User: Which surface does this nanobody cover on its target, a bacterial HicB-like antitoxin domain protein?

Target: MKIKAIIHSAEEGGYWAEVPALPGCITEGDSMDEIINNLEDAIKGWLEVANQSQKLDPLSKVVEIVI

Starting binder: QVQLVESGGGLVQAGDSLRLSCAASGRTISDYSMAWFRQAPGKEREFVAAILRSGRVTYYADSVRGRFTISKDNAKNTVNLRMNSLKSEDTAIYYCAAREGHHFYVFEQGPPDVYWGQGTQVTVSS

In silico complex, binder last:
């Protein structure tokens, strides 16, 4: 599965990025190689935190899906 | 671990400017991405602004873009929020937050790996 990120040139040099499917996931990098690596790490971290932050209705069931 | 102490809050009139400061101790903020959140009475905490570890990349909530400016001073170990053209809806407790590294996650209540300050009250009267 692929996820889209938007990479912007930063005004003072370098890059920053956001991930539209993951609201609030932002990172930075000084080169294209660096920001792509930082994006991969940021996306994984965002998903890990979001999974831990879910609040559950006591009558709901939790399942884990491998994709 | 890093400790954060906010200051600079107060009572101001709509249209005024105010500068908040967040003093960090325990660790240097040069390794941290920093942010401000706020919580108005009866509302959930909401994101205001972030400045990433490099100090060169900033990100703002739409409600404050163009009015607020976040800055990071590694030498003084402080993060500042300059708030211009204040409105009554800006009334809230403002919290400083720190996350180690180049990423920040703008969750309404913040991720669990974020260090928080105790908050400073900003009240904007009309």
């Amino acid at each position: 599965m692929k996820i889209k990120a938007i990479i912007h040139s930063a005004e003072e040099g370098g890059y920053w990025a956001e991930v539209p499917a993951l609201p609030g996931c932002i990172t930075e990098g000084d080169s294209m190689d660096e920001i792509i690596n930082n994006l991969e790490d940021a996306i994984k971290g965002w998903l890990e935190v979001a999974n831990q932050s879910q609040k559950l209705d006591p009558l709901s069931k939790v399942v884990e899906i491998v994709i | 671990q890093v400790q954060l102490v906010e200051s600079g809050g107060g009572l101001v009139q709509a249209g005024d400017s105010l500068r908040l400061s967040c003093a960090a101790s325990g660790r240097t903020i040069s390794d941290y991405s920093m942010a401000w959140f706020r919580q108005a009475p009866g509302k959930e905490r909401e994101f205001v602004a972030a400045i990433l570890r490099s100090g060169r990349v900033t990100y703002y909530a739409d409600s404050v873009r163009g009015r607020f400016t976040i800055s990071k001073d590694n030498a003084k170990n402080t993060v500042n929020l300059r708030m211009n053209s204040l409105k009554s809806e800006d009334t809230a407790i403002y919290y400083c937050a720190a996350r180690e590294g180049h990423h920040f996650y703008v969750f309404e209540q913040g991720p669990p790996d974020v260090y928080w300050g105790q908050g400073t009250q900003v009240t904007v009267s009309s």

Expert: It covers a strand running from target Cys25 to Glu28, the neighbouring strand bearing Trp16, nearby loops, and a helix face from Asn38 to Val49. The binder's CDR2 loop lies over the strands, while CDR3 spans strand and helix. Numbering is sequential along each chain, not by an antibody scheme. All structures and outcomes here are computed, with no assay behind them.

User: Binder Ser54 hydrogen-bonds to target Glu28, and binder Phe104 rests on target Ile26, pairing with its backbone. Do Ser54→Asp and Phe104→Tyr leave affinity intact?

Expert: No, predicted affinity drops, so the starting design remains the incumbent, the best so far. The variant has no reliable pose. Aspartate may be repelled by target Glu28, but this pair cannot separate the two mutations.

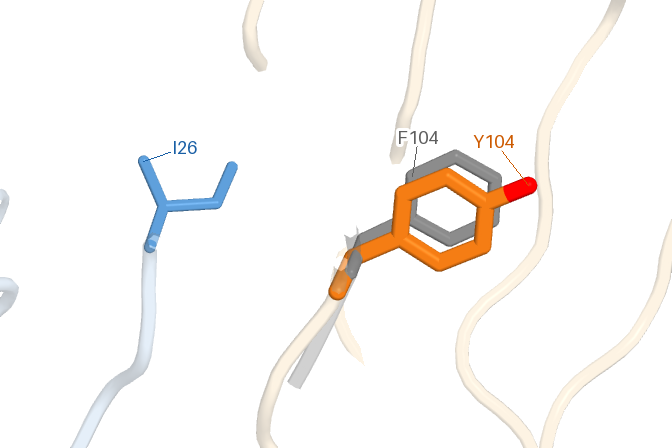
Phe104→Tyr beside target Ile26, with the old side chain gray, the new one orange and target residues blue. Each close-up shows one of several predicted models, with close polar atoms joined by dashes; the text follows the consensus of the predictions, so the two can differ.

User: Verdict on Ser54→Pro alone, where serine bonds to target Glu28 through both backbone and side chain?

Expert: Detrimental in the prediction, with the binder's placement uncertain. Proline has neither a hydroxyl nor a backbone NH, so it probably forfeits both bonds.

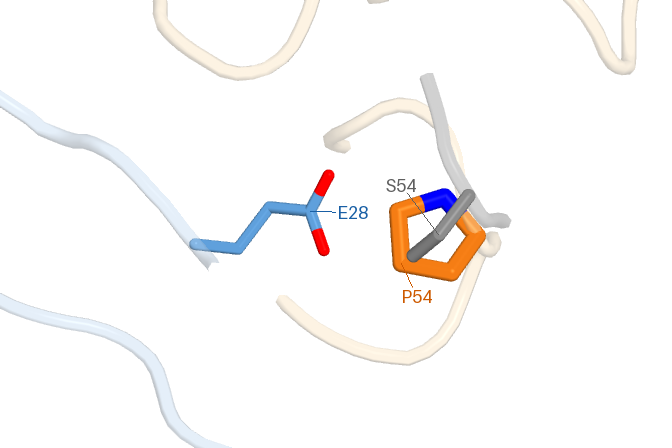
Ser54→Pro beside target Glu28.

User: Binder His103 bonds to target Thr27 and Asp41 and touches Asn38 and Ala42; binder Phe107 covers target Trp46 and Val49. State whether His103→Asn with Phe107→Met is favourable or unfavourable.

Expert: Neither; it looks neutral in the model, and the incumbent stays. Asparagine keeps the bond to target Thr27 and the Ala42 contact, while methionine covers target Trp46, Val49 and Ala50. A few contacts elsewhere disappear, but each replacement seems to do enough of the old job.

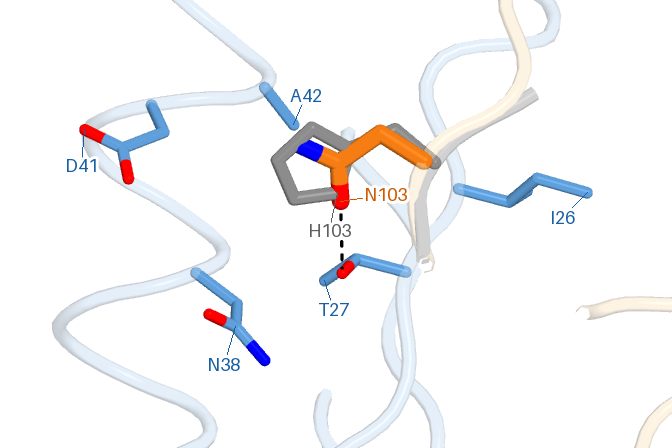
His103→Asn among target Thr27, Asn38, Asp41 and Ala42.

User: Binder Phe104 lies against target Ile26, and binder Pro112 against target Val49. Do Phe104→Trp and Pro112→Leu leave affinity intact?

Expert: Yes, predicted affinity is about the same, and neither is adopted. Tryptophan preserves the backbone bond and packing with target Ile26, while leucine meets target Gln52 instead of Val49. The retained backbone pairing may explain why the larger ring is tolerated.

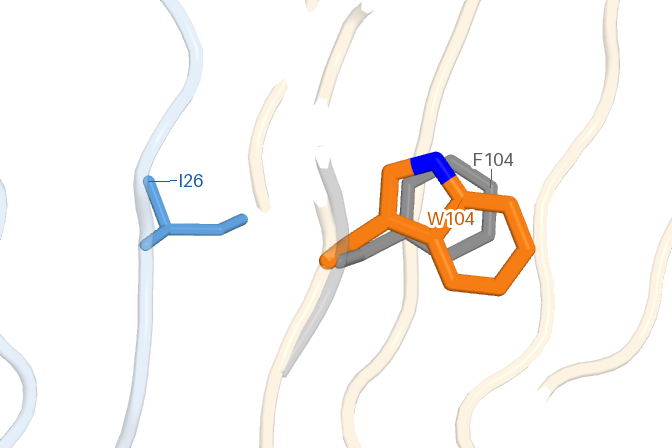
Phe104→Trp beside target Ile26.

User: Binder Leu52 lies across target Ile26, Thr27 and Glu28, sharing Ile26 with binder Phe104. Verdict on Leu52→Glu with Phe104→Tyr?

Expert: Strongly detrimental, as predicted, and no dependable pose emerges. Burying a carboxylate beside target Glu28 is a plausible cost, though the tyrosine may contribute.

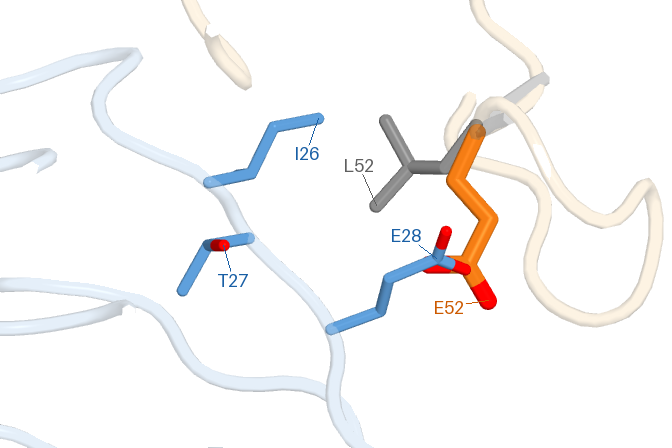
Leu52→Glu, with the variant laid onto the earlier design's pose, beside target Ile26, Thr27 and Glu28.

User: Binder Arg56 touches target Glu12, bonds to the Gly13 backbone and forms a salt bridge with Asp30. Binder Glu108 has no steady partner. Is Arg56→Lys with Glu108→Phe favourable or unfavourable?

Expert: Favourable by a large predicted margin, and both enter the incumbent. Lysine retains target Glu12 and Asp30. The new Phe108 covers target Trp46, Val49 and Ala50, while binder Phe107 moves from that patch to target Pro23 and Gly24. Burying more hydrophobic surface probably helps, although neither mutation is tested alone.

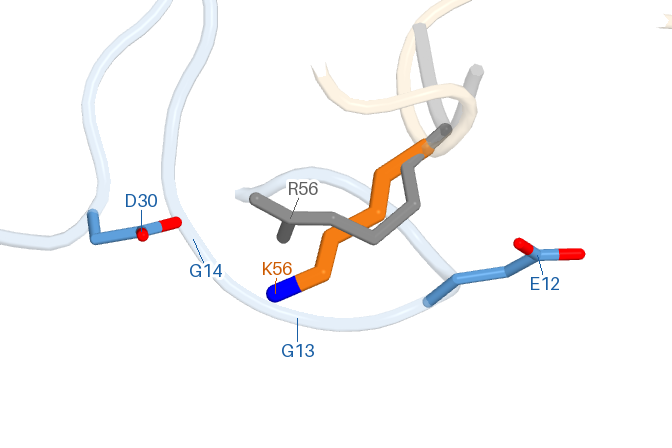
Arg56→Lys near target Glu12, Gly13 and Asp30.

User: Binder His103 bonds to target Thr27. Binder Tyr105 sits between target Cys25 and the helix, bonding to the backbone of Ala42 and Trp46. Does affinity survive His103→Phe with Tyr105→Phe?

Expert: No, it is predicted to drop. Both new rings still pack against the target, but their hydrogen bonds are gone, and binder His102 shifts from target Glu28 toward Thr27, Asn38 and Asp41. This suggests that at least one of the two positions needs a polar group.

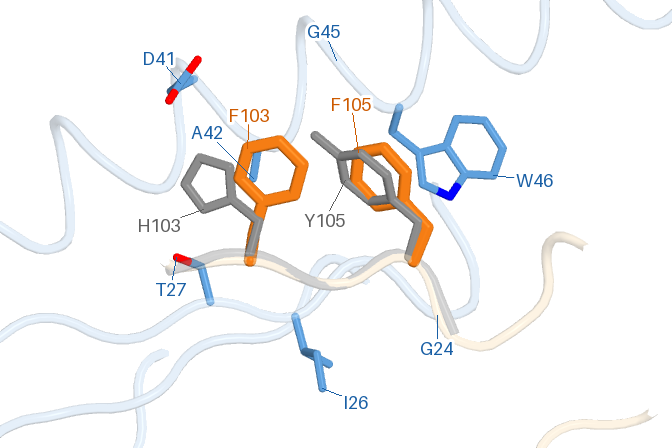
Tyr105→Phe and His103→Phe among target Thr27, Asp41, Ala42 and Trp46.

User: Binder Phe104 now has only its backbone bond to target Ile26. Verdict on Phe104→Tyr alone?

Expert: Detrimental to predicted binding. The backbone bond persists, while binder Tyr59 loses contact with target Trp16. These contacts do not clearly explain why an added hydroxyl hurts.

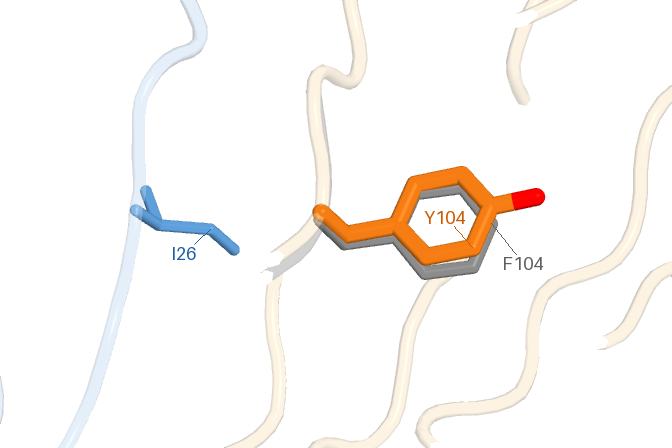
Phe104→Tyr next to target Ile26.

User: State whether Leu52→Ile, at the binder position spanning target Ile26 to Glu28, is favourable or unfavourable.

Expert: Very unfavourable in the prediction, which cannot place the binder reliably. Isoleucine is similarly hydrophobic but branches closer to the backbone, so the fit against this strand probably depends on leucine's shape.

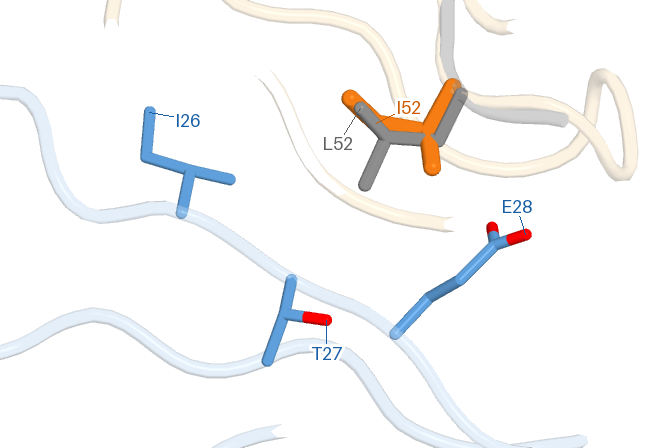
Leu52→Ile beside target Ile26, Thr27 and Glu28.

User: Binder Ser54 bonds to target Glu28, and binder Val57 touches target Trp16. Do Ser54→Val and Val57→Gln leave affinity intact?

Expert: No, computed affinity falls sharply, leaving no trustworthy pose. Losing the serine hydroxyl would fit the other setbacks at position 54, but a polar glutamine against target Trp16 could also cost something.

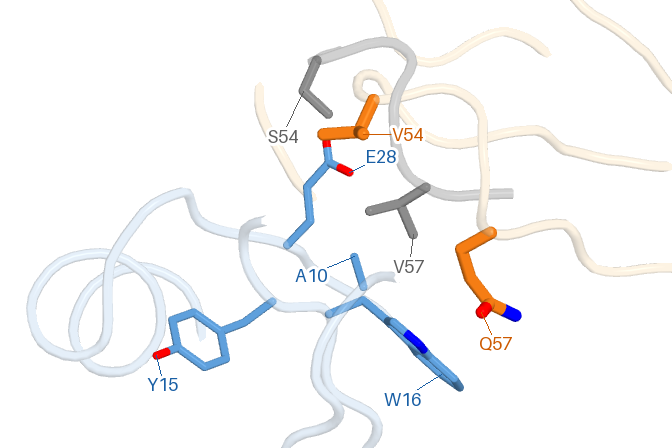
Ser54→Val and Val57→Gln near target Ala10, Tyr15, Trp16 and Glu28.

User: Verdict on Val57→Phe, where the binder's valine touches only target Trp16?

Expert: Beneficial in the model, and it joins the incumbent. The ring reaches target Ala10, Gly14, Tyr15 and Glu28 as well as Trp16. It seems to fill space that valine leaves open, outweighing the lost contact between binder Lys56 and target Glu12.

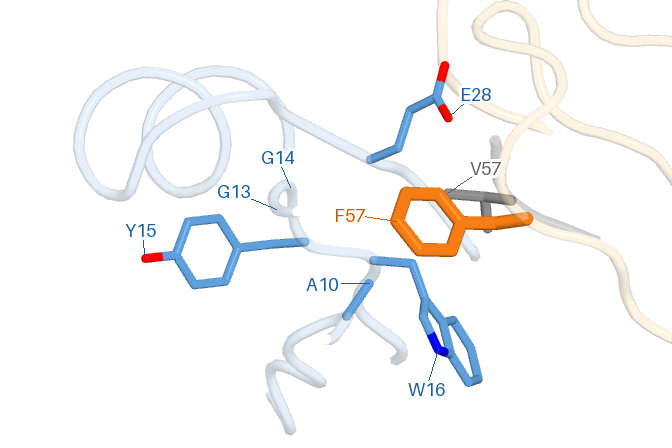
Val57→Phe among target Ala10, Gly14, Tyr15, Trp16 and Glu28.

User: Binder Phe57 now covers that patch, and binder Tyr59 rests on target Trp16 and Ile26. Is Phe57→Val with Tyr59→Arg favourable or unfavourable?

Expert: Neither; the prediction is neutral, so the incumbent keeps Phe57. Valine again reaches only target Trp16, arginine lies on Trp16 and Ile26, and binder Lys56 regains target Glu12. Since valine alone is predicted to be weaker, arginine may compensate, though the contacts do not show how.

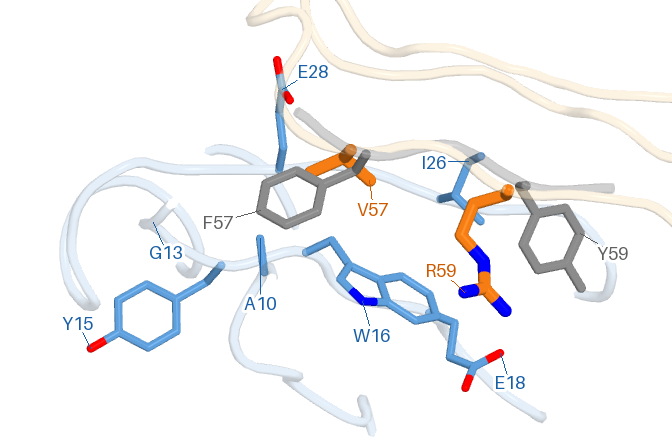
Phe57→Val and Tyr59→Arg near target Trp16, Glu18, Ile26 and Glu28.

User: Binder Arg53 and Phe104 use their backbones to bond to target Glu28 and Ile26, respectively. Is affinity intact after Arg53→Asp with Phe104→Tyr?

Expert: No, predicted affinity drops steeply, and the pose is unresolved. The tyrosine is already harmful alone, and a negative charge near target Glu28 probably adds to the damage.

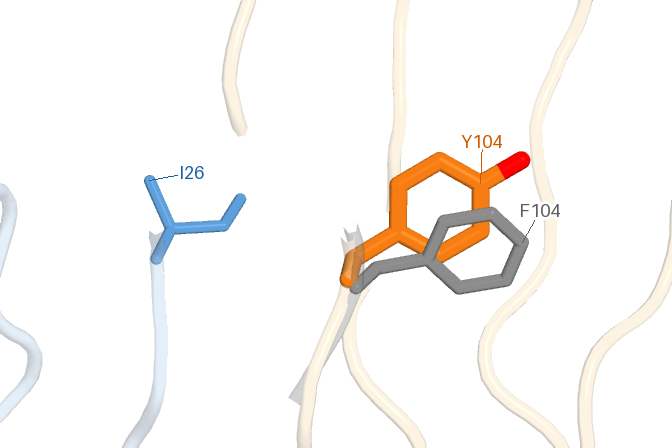
Phe104→Tyr with target Ile26.

User: Binder Tyr59 touches target Trp16 and Ile26, while binder His103 bonds to target Thr27 and Asp41. Verdict on Tyr59→Phe with His103→Thr?

Expert: Beneficial, the prediction says, and both are carried forward. Phenylalanine keeps the same partners, suggesting that the hydroxyl is dispensable there. Threonine bonds to target Thr27 and touches Ala42, giving up Asn38 and Asp41. A compact polar residue may fit more easily, but the contacts neither explain the gain nor assign it to one mutation.

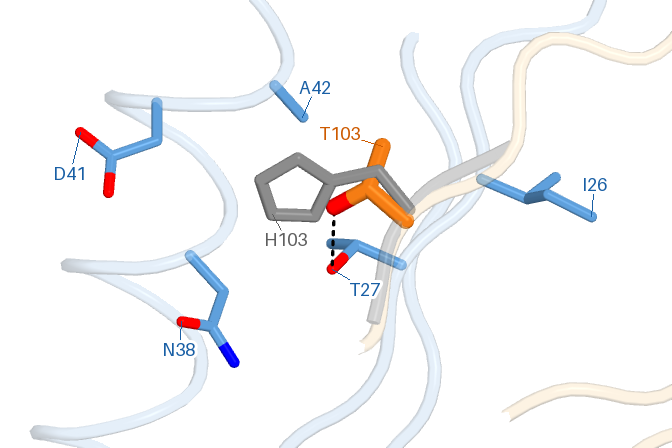
His103→Thr among target Thr27, Asn38, Asp41 and Ala42.

User: Binder Phe107 lies on target Pro23 and Gly24. State whether Phe107→His is favourable or unfavourable.

Expert: Neither; modelled binding is about level, and Phe107 stays. Histidine keeps target Pro23 but loses Gly24, so this loop contact appears fairly undemanding.

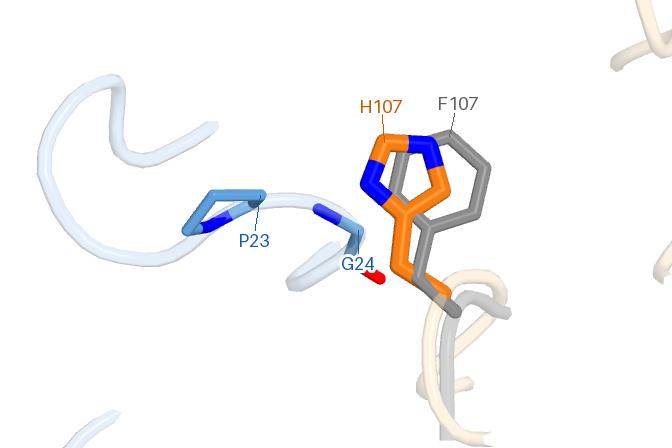
Phe107→His beside target Pro23 and Gly24.

User: Binder Phe57 covers target Ala10, Tyr15, Trp16 and Glu28; binder Phe108 covers target Trp46 and Val49. Do Phe57→Ile and Phe108→Tyr leave affinity intact?

Expert: No, a large drop is predicted. Isoleucine reaches only target Ala10 and Trp16, tyrosine makes no lasting contact, and binder Leu52 loses target Ile26. The hydroxyl may suit the hydrophobic helix patch poorly, but packing thins at both sites, so either mutation could be responsible.

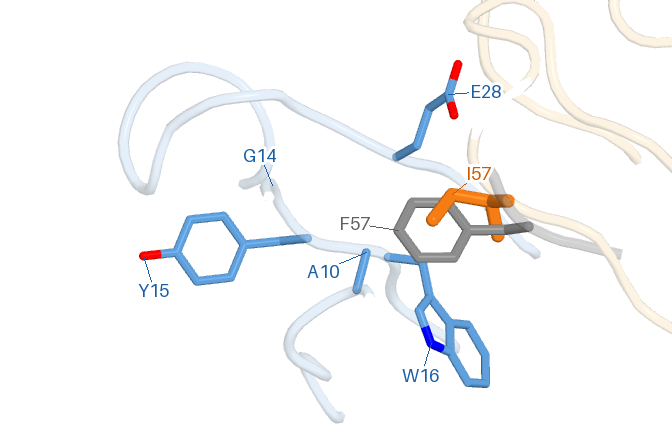
Phe57→Ile among target Ala10, Tyr15, Trp16 and Glu28.

User: Binder Phe57 has those same partners, and binder Tyr105 nestles against target Cys25, Ala42, Gly45 and Trp46. Verdict on Phe57→Gln with Tyr105→Asn?

Expert: Highly detrimental to computed binding. Glutamine retains target Trp16 and Glu28, while asparagine touches only Trp46, without tyrosine's bonds to the helix backbone. The amides probably cannot fill the space left by two rings.

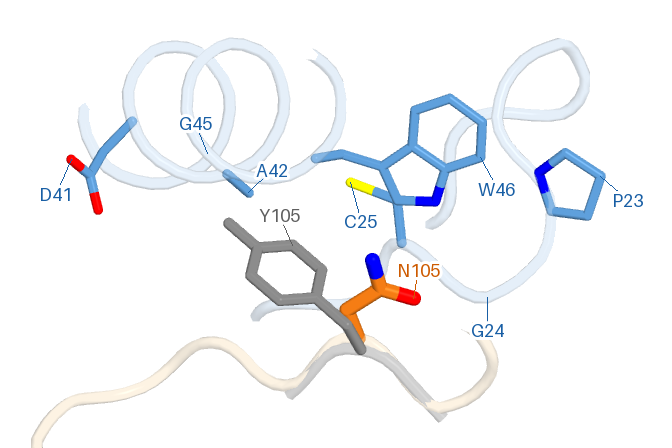
Tyr105→Asn among target Cys25, Ala42, Gly45 and Trp46.

User: With binder Tyr105 in that niche and binder Phe107 on target Pro23 and Gly24, is Tyr105→Asp with Phe107→Leu favourable or unfavourable?

Expert: Strongly unfavourable in the model. Leucine keeps both loop contacts, whereas aspartate touches and bonds to target Trp46 alone. Given the tolerance seen at position 107, replacing tyrosine with a short, charged side chain is the likelier cause.

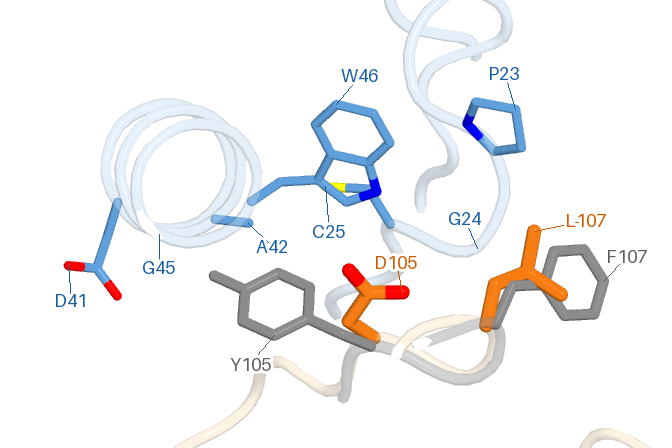
Tyr105→Asp and Phe107→Leu near target Pro23, Gly24, Ala42 and Trp46.

User: Binder Lys56 bonds to the backbone of target Gly13; binder Thr103 bonds to target Thr27 and touches Ala42. Do Lys56→Asp and Thr103→Ser preserve affinity?

Expert: No, it is expected to drop, and the incumbent stands. Aspartate finds no steady partner, while serine keeps target Thr27 but loses Ala42. Repulsion from target Glu12 and Asp30, or the loss of threonine's methyl group, could account for it.

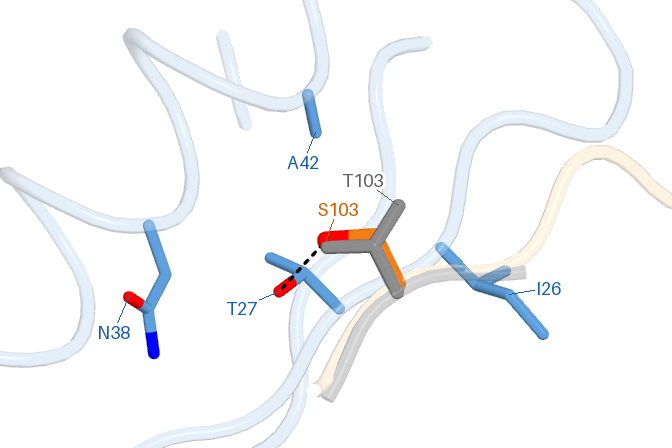
Thr103→Ser near target Ile26, Thr27, Asn38 and Ala42.

User: Which design is best overall?

Expert: The one carrying Arg56→Lys, Val57→Phe, Tyr59→Phe, His103→Thr and Glu108→Phe, which is predicted to bind far better than the start.

Its sequence: QVQLVESGGGLVQAGDSLRLSCAASGRTISDYSMAWFRQAPGKEREFVAAILRSGKFTFYADSVRGRFTISKDNAKNTVNLRMNSLKSEDTAIYYCAAREGHTFYVFFQGPPDVYWGQGTQVTVSS

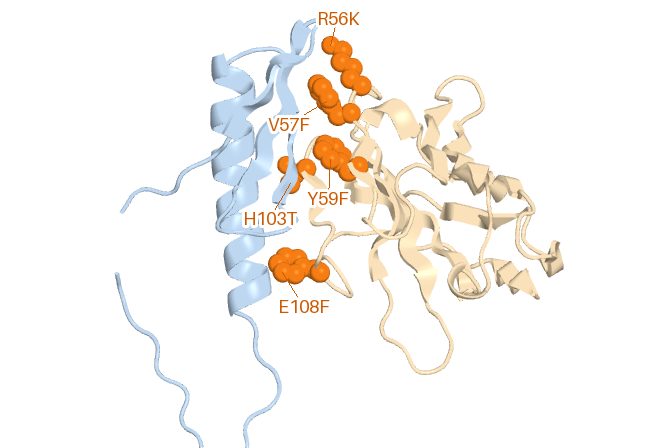
The whole final complex, with the target pale blue, the binder pale orange and side chains that differ from the start as orange spheres.

User: What does this target want from a binder?

Expert: The predictions favour a hydrogen-bonded core along target Gly24 to Glu28, flanked by aromatic packing. In that core, binder His102, Phe104 and Val106 pair with the target backbone, binder Arg53 and Ser54 hold target Glu28, and binder Leu52 supplies a shape that even isoleucine does not replace. Binder position 103 suits a polar side chain that can bond to target Thr27, such as threonine.

On one flank, they favour binder Phe57 and Phe59 around target Trp16. On the other, they favour binder Tyr105, with both ring and hydroxyl against the helix, and Phe108 over target Trp46 and Val49. Binder positions 107 and 112 look more forgiving.

They argue against tyrosine at binder position 104 and proline at 54. With less certainty, because those mutations come in pairs, they also discourage acidic residues at binder positions 52, 53, 54 and 56, which face an acidic part of the target, short polar residues at 105, and tyrosine at 108.